# Designing a minibinder against SecB

The target is SecB from an Alphaproteobacteria bacterium, a chaperone that keeps proteins unfolded before export.

Target sequence: MNGNGANGATDTKRRVTIGAQYVKDLSFESPNAPMSFNELETRPEIGIDLNVEARPLQDNHFEVVLHVTARAKRGDNILFLVELSYGAVASVPPVPDEARSRVVGSEVPKLLFPFARGIIANAVRDGGFPPFLIDPIDFDALYERAAAAQASEQQQEAGGQSAHEEESGD

The starting design is a 76-residue minibinder: QIDDDFLWFKVRLKLDGEEREFIFFIDPDLTEGELEAYFERFLERNREFAGEFKPIIDRVKAEFRAFRAARRARRR

Co-folded model of the target and the binder:
């Protein structure tokens, strides 16, 4: 029934909502301070590690944790290492599995990332280094490329063997 | 699977009866040491399930190394 009138206003939520947000773990290491401050004119090499963990909670709720590691080095010398595990409880509308994977794997991390990069920037500043903001990440583009790659691998599996694996553990 | 900024690997597995999903975003330009460090940090966060993750991590590392080797061969 596609009413264009009195019952078109629905009270049901149709989008993801983020409830609690919290730091699960944050560490900062500067093993070569204060010597690492002696060569401030040379720009350090910055490396970023990223992963996302999602697990079901009750009903339509998931815990999504964005894990970010920022490393700064000059040659073989470590300037600093920051590790952040930033979590949130997401309420996901009842949607098909494919749409839910997009919410958990792209939409939620996209919403969390600005907070995570801010926390990392503050940790770096408190460590005595110039503030560092991680460049924006296009989570939607990463998700779309992964989905396209999975479709291509499924075609290849029909003719051969090579695929992402789903592992079960107890 | 190929990306300008990151390679993307999704793994789904049950840990203690709960289905969990992990997405690894791996810079295709990582050095070997940086790749090892990436997974060492992951395992430290997941010490309780290191045994469950080890074969998965070994496979992801092998796929990453194969991709890196193929990409370098195509450039020269």
């Amino acid at each position: 029934m596609n009413g264009n009138g009195a019952n078109g206003a629905t009270d049901t939520k149709r989008r993801v909502t983020i409830g609690a947000q919290y730091v699960k773990d944050l560490s900062f290491e500067s093993p070569n301070a204060p010597m690492s401050f002696n060569e401030l004119e040379t720009r350090p090499e910055i490396g970023i590690d990223l992963n996302v963990e999602a697990r079901p909670l009750q009903d339509n709720h998931f815990e999504v944790v964005l894990h970010v590691t920022a490393r700064a080095k000059r040659g073989d010398n470590i300037l600093f290492l920051v590790e952040l595990s930033y979590g949130a409880v997401a309420s996901v509308p009842p949607v098909p599995d494919e749409a839910r994977s997009r919410v958990v794997g792209s939409e939620v991390p996209k919403l969390l990332f600005p907070f995570a990069r801010g926390i990392i920037a503050n940790a770096v500043r408190d460590g005595g280094f110039p503030p560092f903001l991680i460049d924006p990440i296009d989570f939607d583009a990463l998700y779309e490329r992964a989905a396209a790659a999975q479709a291509s691998e499924q075609q290849q599996e029909a003719g051969g063997q090579s695929a992402h694996e789903e592992e079960s553990g107890d | 699977q190929i990306d300008d900024d990151f390679l993307w690997f999704k793994v789904r597995l049950k840990l203690d009866g709960e289905e969990r999903e992990f997405i690894f975003f791996i810079d295709p330009d990582l050095t070997e040491g940086e790749l090892e460090a990436y997974f060492e940090r992951f395992l430290e966060r997941n010490r309780e399930f290191a045994g469950e993750f080890k074969p998965i991590i070994d496979r992801v590392k092998a796929e990453f190394r194969a991709f890196r080797a193929a990409r370098r061969a195509r450039r020269r």

The site is an exposed strand edge on the target, around Asp49 to Arg55, and the neighbouring helices bearing Gly105 and Leu142. The binder's second strand pairs with this edge through backbone hydrogen bonds, with its first helix alongside. All structures and binding outcomes here are computed estimates, and none has been measured.

## Round 1: D3K and R20T

The binder's loop residue Asp3 forms a salt bridge with target Arg145 and touches Leu142. Arg20, on the second strand, pairs with target Glu53 and rests against Arg55.

Predicted binding is weaker, and the variant cannot be placed reliably. Both changes remove a salt-bridge partner, and Lys3 may also repel Arg145, but their effects cannot be separated.

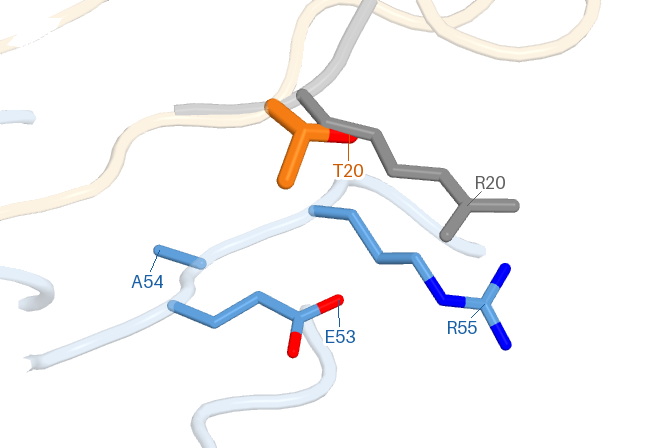
R20T near target Glu53, Ala54 and Arg55, with the old side chain gray, the new one orange and target residues blue. In every panel, a dashed line is a polar contact in that particular model; only those that persist from model to model count as bonds in the text.

## Round 2: W8R and Y38R

Trp8, on the binder's first strand, leans on target Ala146. Tyr38, on the first helix, lies against target Asp49 and hydrogen-bonds to the Leu50 backbone.

Computed binding goes up, making this the running best. In a shifted pose, Arg8 reaches both Tyr143 and Ala146, while Arg38 keeps the tyrosine's contacts and adds a hydrogen bond to Asn51. Binder Arg45 also gains a salt bridge with target Asp25. Arginine's reach and charge plausibly suit the acidic surroundings of Asp49, though either change could be responsible.

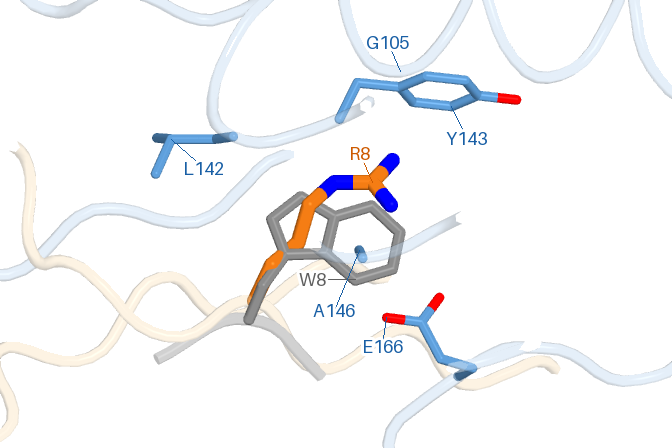
W8R beside target Gly105, Leu142, Tyr143 and Ala146.

## Round 3: D5W and R38S

Binder Asp5, in the opening loop, only grazes target Arg145, whereas Arg38 engages Asp49, Leu50 and Asn51.

The predicted effect is strongly negative, and no trustworthy pose emerges. Serine is probably too short to reach the strand edge, although the bulky Trp5 may contribute.

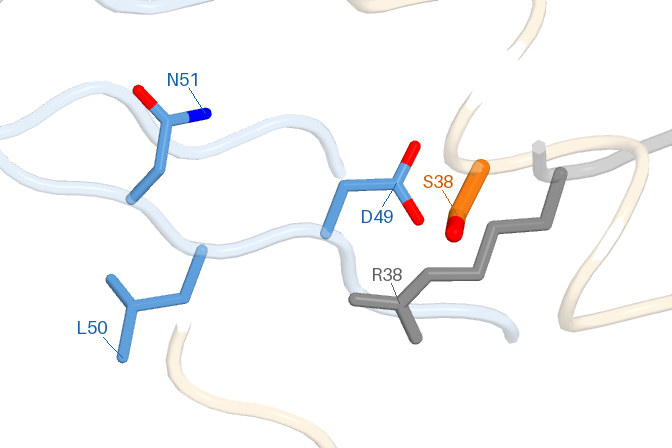
R38S near target Asp49, Leu50 and Asn51.

## Round 4: F6H and R20Y

The binder's loop residue Phe6 rests on target Leu142, and Arg20 still bridges to Glu53 beside Arg55.

Predicted binding is essentially unchanged, so the running best stays. The pose moves: His6 hydrogen-bonds to the target's Ile48 backbone, and Tyr20 lies on Arg55 and Pro56. These contacts may offset the salt bridges lost from binder positions 18 and 20, suggesting that neither is indispensable.

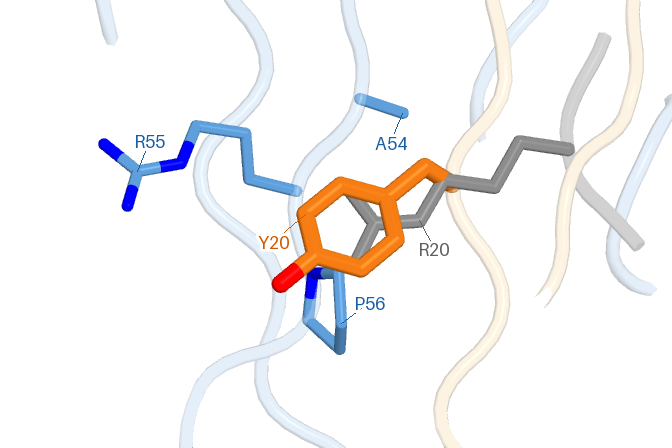
R20Y near target Ala54, Arg55 and Pro56, with the old binder laid onto the new pose.

## Round 5: F6L and F24D

Binder Phe6 contacts target Leu142, while Phe24, on the pairing strand, covers Asn51.

Computed binding drops sharply. Leu6 still touches Leu142 and Asp24 hydrogen-bonds to Asn51, but the binder shifts, losing its Arg38–Asn51, Arg45–Asp25 and Lys10–Ser101 links. An acid in place of the ring may sit poorly near target Asp49 and Glu53, though the smaller Leu6 could share the blame.

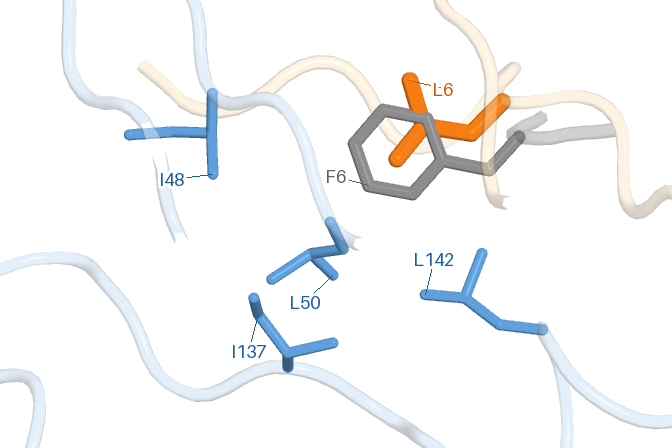
F6L among target Ile48, Leu50, Ile137 and Leu142.

## Round 6: E63Y

Glu63, on the binder's second helix, sits near the like-charged Glu153 and Glu165 of the target's tail.

Predicted binding weakens. The pose shifts, and Tyr63 finds no lasting partner. Removing a repulsion would ordinarily help, so the contacts do not explain this result.

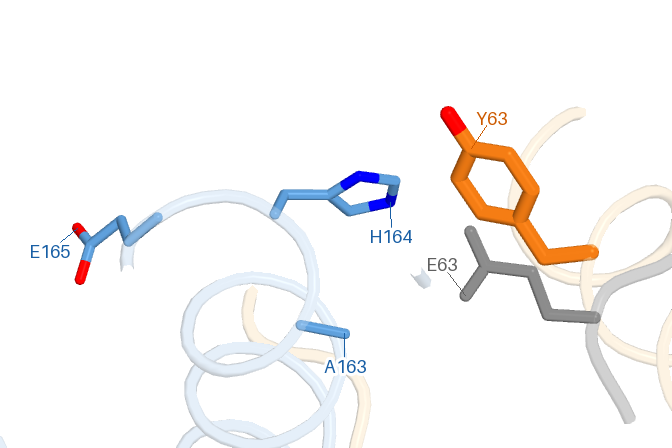
E63Y near target Ala163, His164 and Glu165.

## Round 7: F9H and F24N

Phe9, on the binder's first strand, touches target Glu165, and Phe24 lies over Asn51.

The predicted effect is large and negative, with no dependable placement. Both changes trade a hydrophobic ring for a smaller polar group, which could loosen the interface or the binder's own fold. As in round 5, losing Phe24 accompanies a steep decline, without being tested alone.

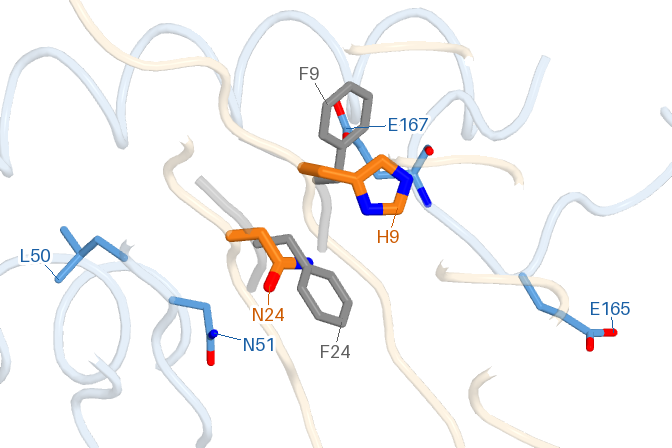
F9H and F24N near target Leu50, Asn51, Glu165 and Glu167.

## Round 8: E18I and E21K

On the binder's second strand, Glu18 forms a salt bridge with target Arg55, and Glu21 pairs backbone to backbone with Ala54.

Computed binding goes down. Ile18 touches Pro56, while Lys21 keeps the backbone pairing and hydrogen-bonds to Ser101, which binder Lys10 releases as the pose shifts. Losing the salt bridge may cost something, although round 4 tolerates that; displacing Lys10 is another possible cause.

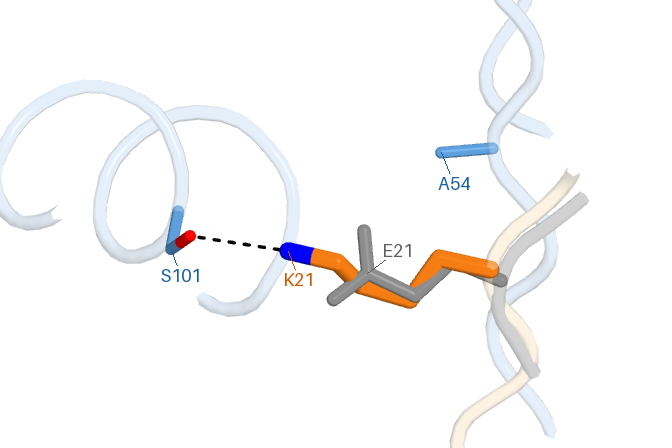
E21K beside target Ala54 and Ser101.

## Round 9: F25I

Binder Phe25 pairs with the target's Leu50 backbone and nestles against Leu50, Val52 and Leu142.

Predicted binding holds about steady, and the change is not kept. After a shift in pose, Ile25 retains the backbone bond and contacts Leu50, Phe139 and Leu142. This hydrophobic patch seems to accept a branched side chain about as readily as a ring.

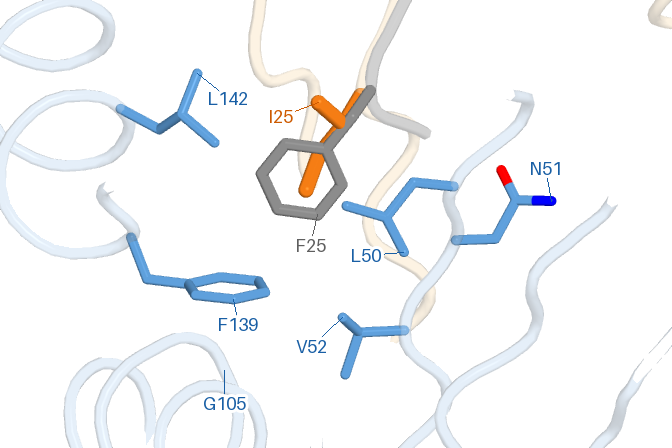
F25I among target Leu50, Val52, Phe139 and Leu142.

## Round 10: K10L and E21I

Lys10, on the binder's first strand, hydrogen-bonds to target Ser101, and Glu21 pairs with Ala54.

Predicted binding is much weaker. Ile21 preserves the pairing, but Leu10 instead makes a backbone hydrogen bond to Gln150. The binder shifts, its salt bridges to Glu53 and Arg55 break, and its Arg8 approaches the like-charged Arg145. These polar positions may help hold the binder in place.

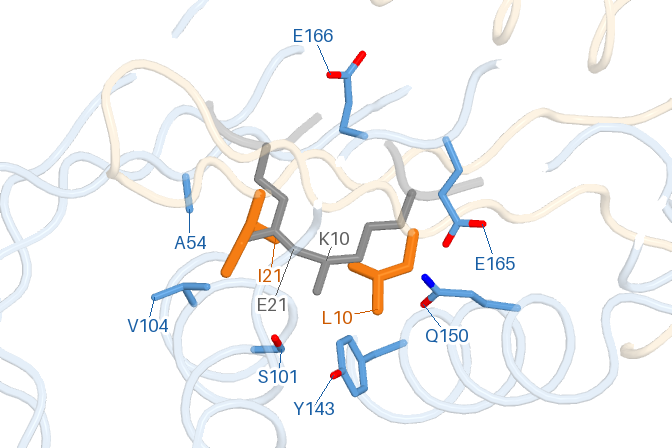
K10L and E21I near target Ala54, Ser101, Val104 and Gln150.

## Round 11: F9Y

Binder Phe9, which touches Glu165 in the target's tail, gains a hydroxyl.

The predicted effect is positive, and this becomes the running best. The pose adjusts, yet Tyr9 merely brushes Glu166. The gain belongs to this change alone, but no new contact accounts for it.

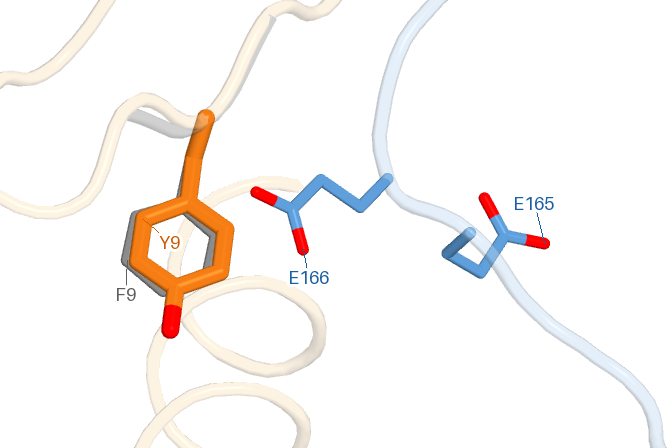
F9Y near target Glu165 and Glu166.

## Round 12: R38G

Binder Arg38 lies against target Asp49 and hydrogen-bonds to Asn51 and the Leu50 backbone.

Computed binding falls steeply, and the pose becomes uncertain. This lone change shows that position 38 matters in the predictions. Glycine removes the side chain that reached the strand edge, and it may also destabilize the binder's helix.

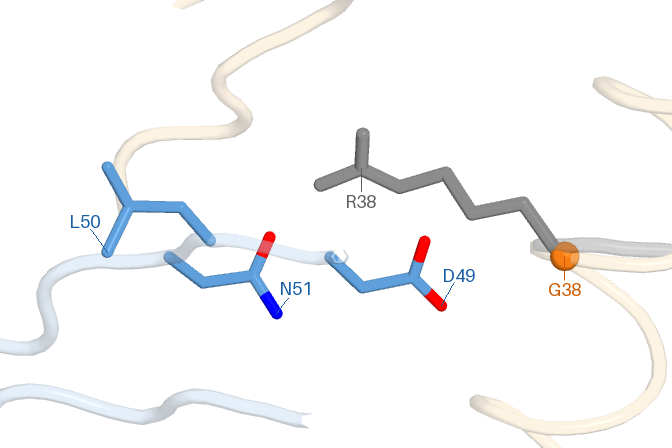
R38G near target Asp49, Leu50 and Asn51, with the variant laid onto the earlier design's pose.

## Round 13: I2Y and D4F

In the binder's opening loop, Ile2 touches target Ile137, and Asp4 makes only glancing contact with Arg145.

Predicted binding is stronger, and both changes enter the running best. Tyr2 settles against Asp138, while Phe4 has no consistent target partner. The tyrosine may cover the target's loop better, or Phe4 may act indirectly; neither is tested alone.

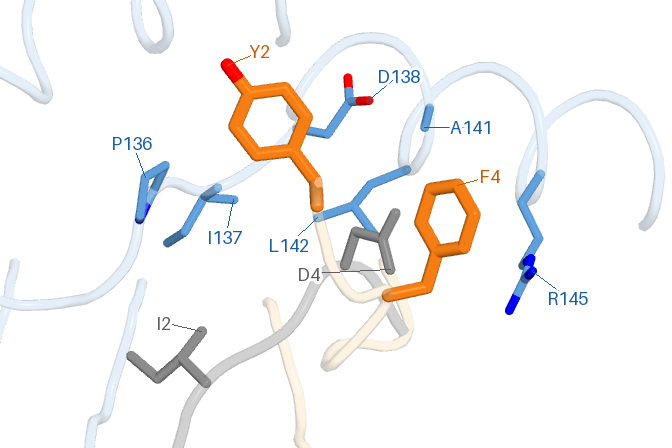
I2Y and D4F near target Ile137, Asp138, Leu142 and Arg145, with the old binder laid onto the new pose.

## Round 14: K10I and E21D

Binder Lys10 donates a hydrogen bond to target Ser101, and Glu21 remains paired with Ala54.

Computed binding goes down substantially. Asp21 keeps the pairing and even adds a salt bridge to Arg100, but Ile10 hardly reaches Ser101 or Tyr143. The Lys10–Ser101 bond also disappears in rounds 5, 8 and 10, making its loss a plausible cause, though always alongside other changes.

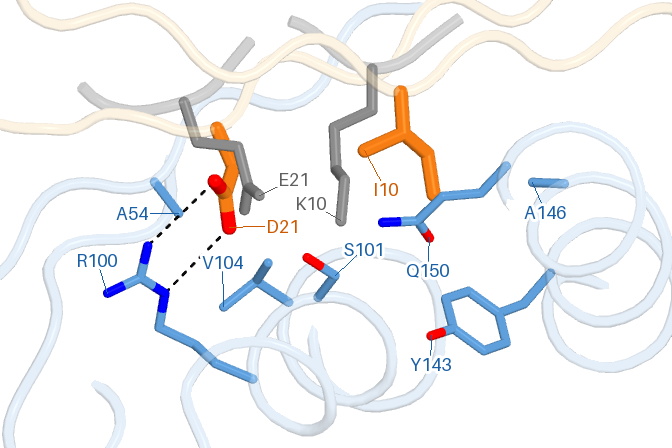
E21D and K10I near target Ala54, Arg100, Ser101 and Tyr143.

## Round 15: D3R and R38Y

Binder Asp3 now has no persistent target contact, while Arg38 still engages Asp49, Leu50 and Asn51.

The predicted effect is heavily negative. Arg3 finds no partner, and Tyr38 touches Asp49 without either of arginine's hydrogen bonds. Binder Arg8 also loses a bond to the target's Gly105 backbone. The result fits a preference for arginine at 38, although a positive charge at 3 accompanies a decline in round 1 too.

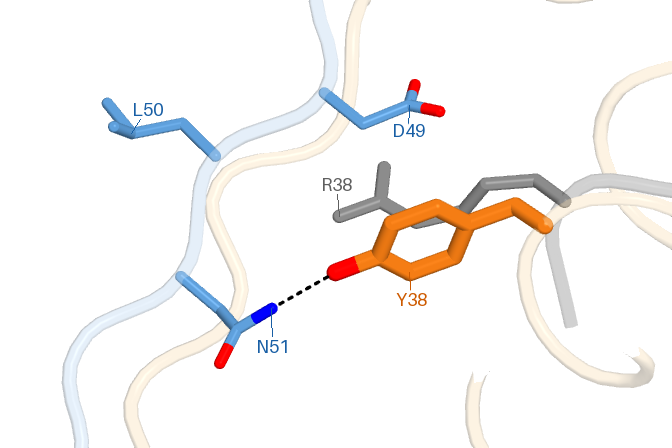
R38Y beside target Asp49, Leu50 and Asn51.

## What the target wants

The overall best design comes from round 13 and carries I2Y, D4F, W8R, F9Y and Y38R. Its modelled interface is confident, and its predicted binding is far stronger than at the start.

Final sequence: QYDFDFLRYKVRLKLDGEEREFIFFIDPDLTEGELEARFERFLERNREFAGEFKPIIDRVKAEFRAFRAARRARRR

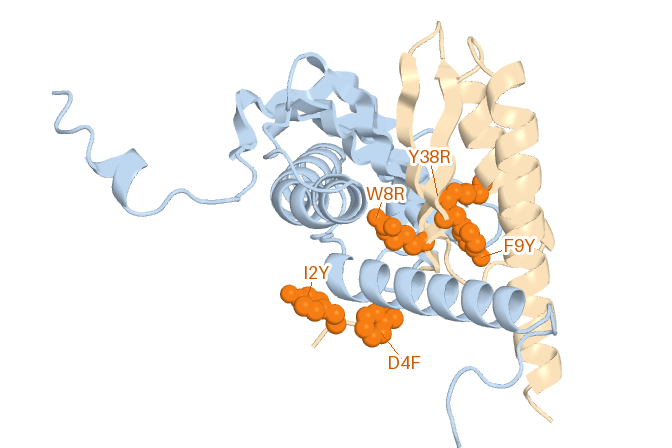
The final complex, with the target pale blue, the binder pale orange and side chains that differ from the start as orange spheres.

The predictions favor a paired strand, with the backbones of binder residues 21, 23 and 25 bonded to target Ala54, Val52 and Leu50. Hydrophobic side chains at 6, 23 and 25 cover the patch around Leu50, Val52 and Leu142, and either phenylalanine or isoleucine serves at 25.

Beside that strand, they favor arginine at binder position 38, reaching Asp49, Leu50 and Asn51, while Arg41 and Arg45 meet the target's acidic Asp49, Asp25 and Glu83. Tyrosine is preferred to phenylalanine at 9, for unclear reasons. Evidence from paired changes also supports Arg8 against the target's helices, Lys10 at Ser101, Phe24 over Asn51, and aromatic residues at 2 and 4.

The predictions argue most directly against glycine at 38 and tyrosine at 63. With less certainty, they disfavor serine or tyrosine at 38, small polar residues at 24, hydrophobic replacements for Lys10, substitutions of Glu21 and a positive charge at 3.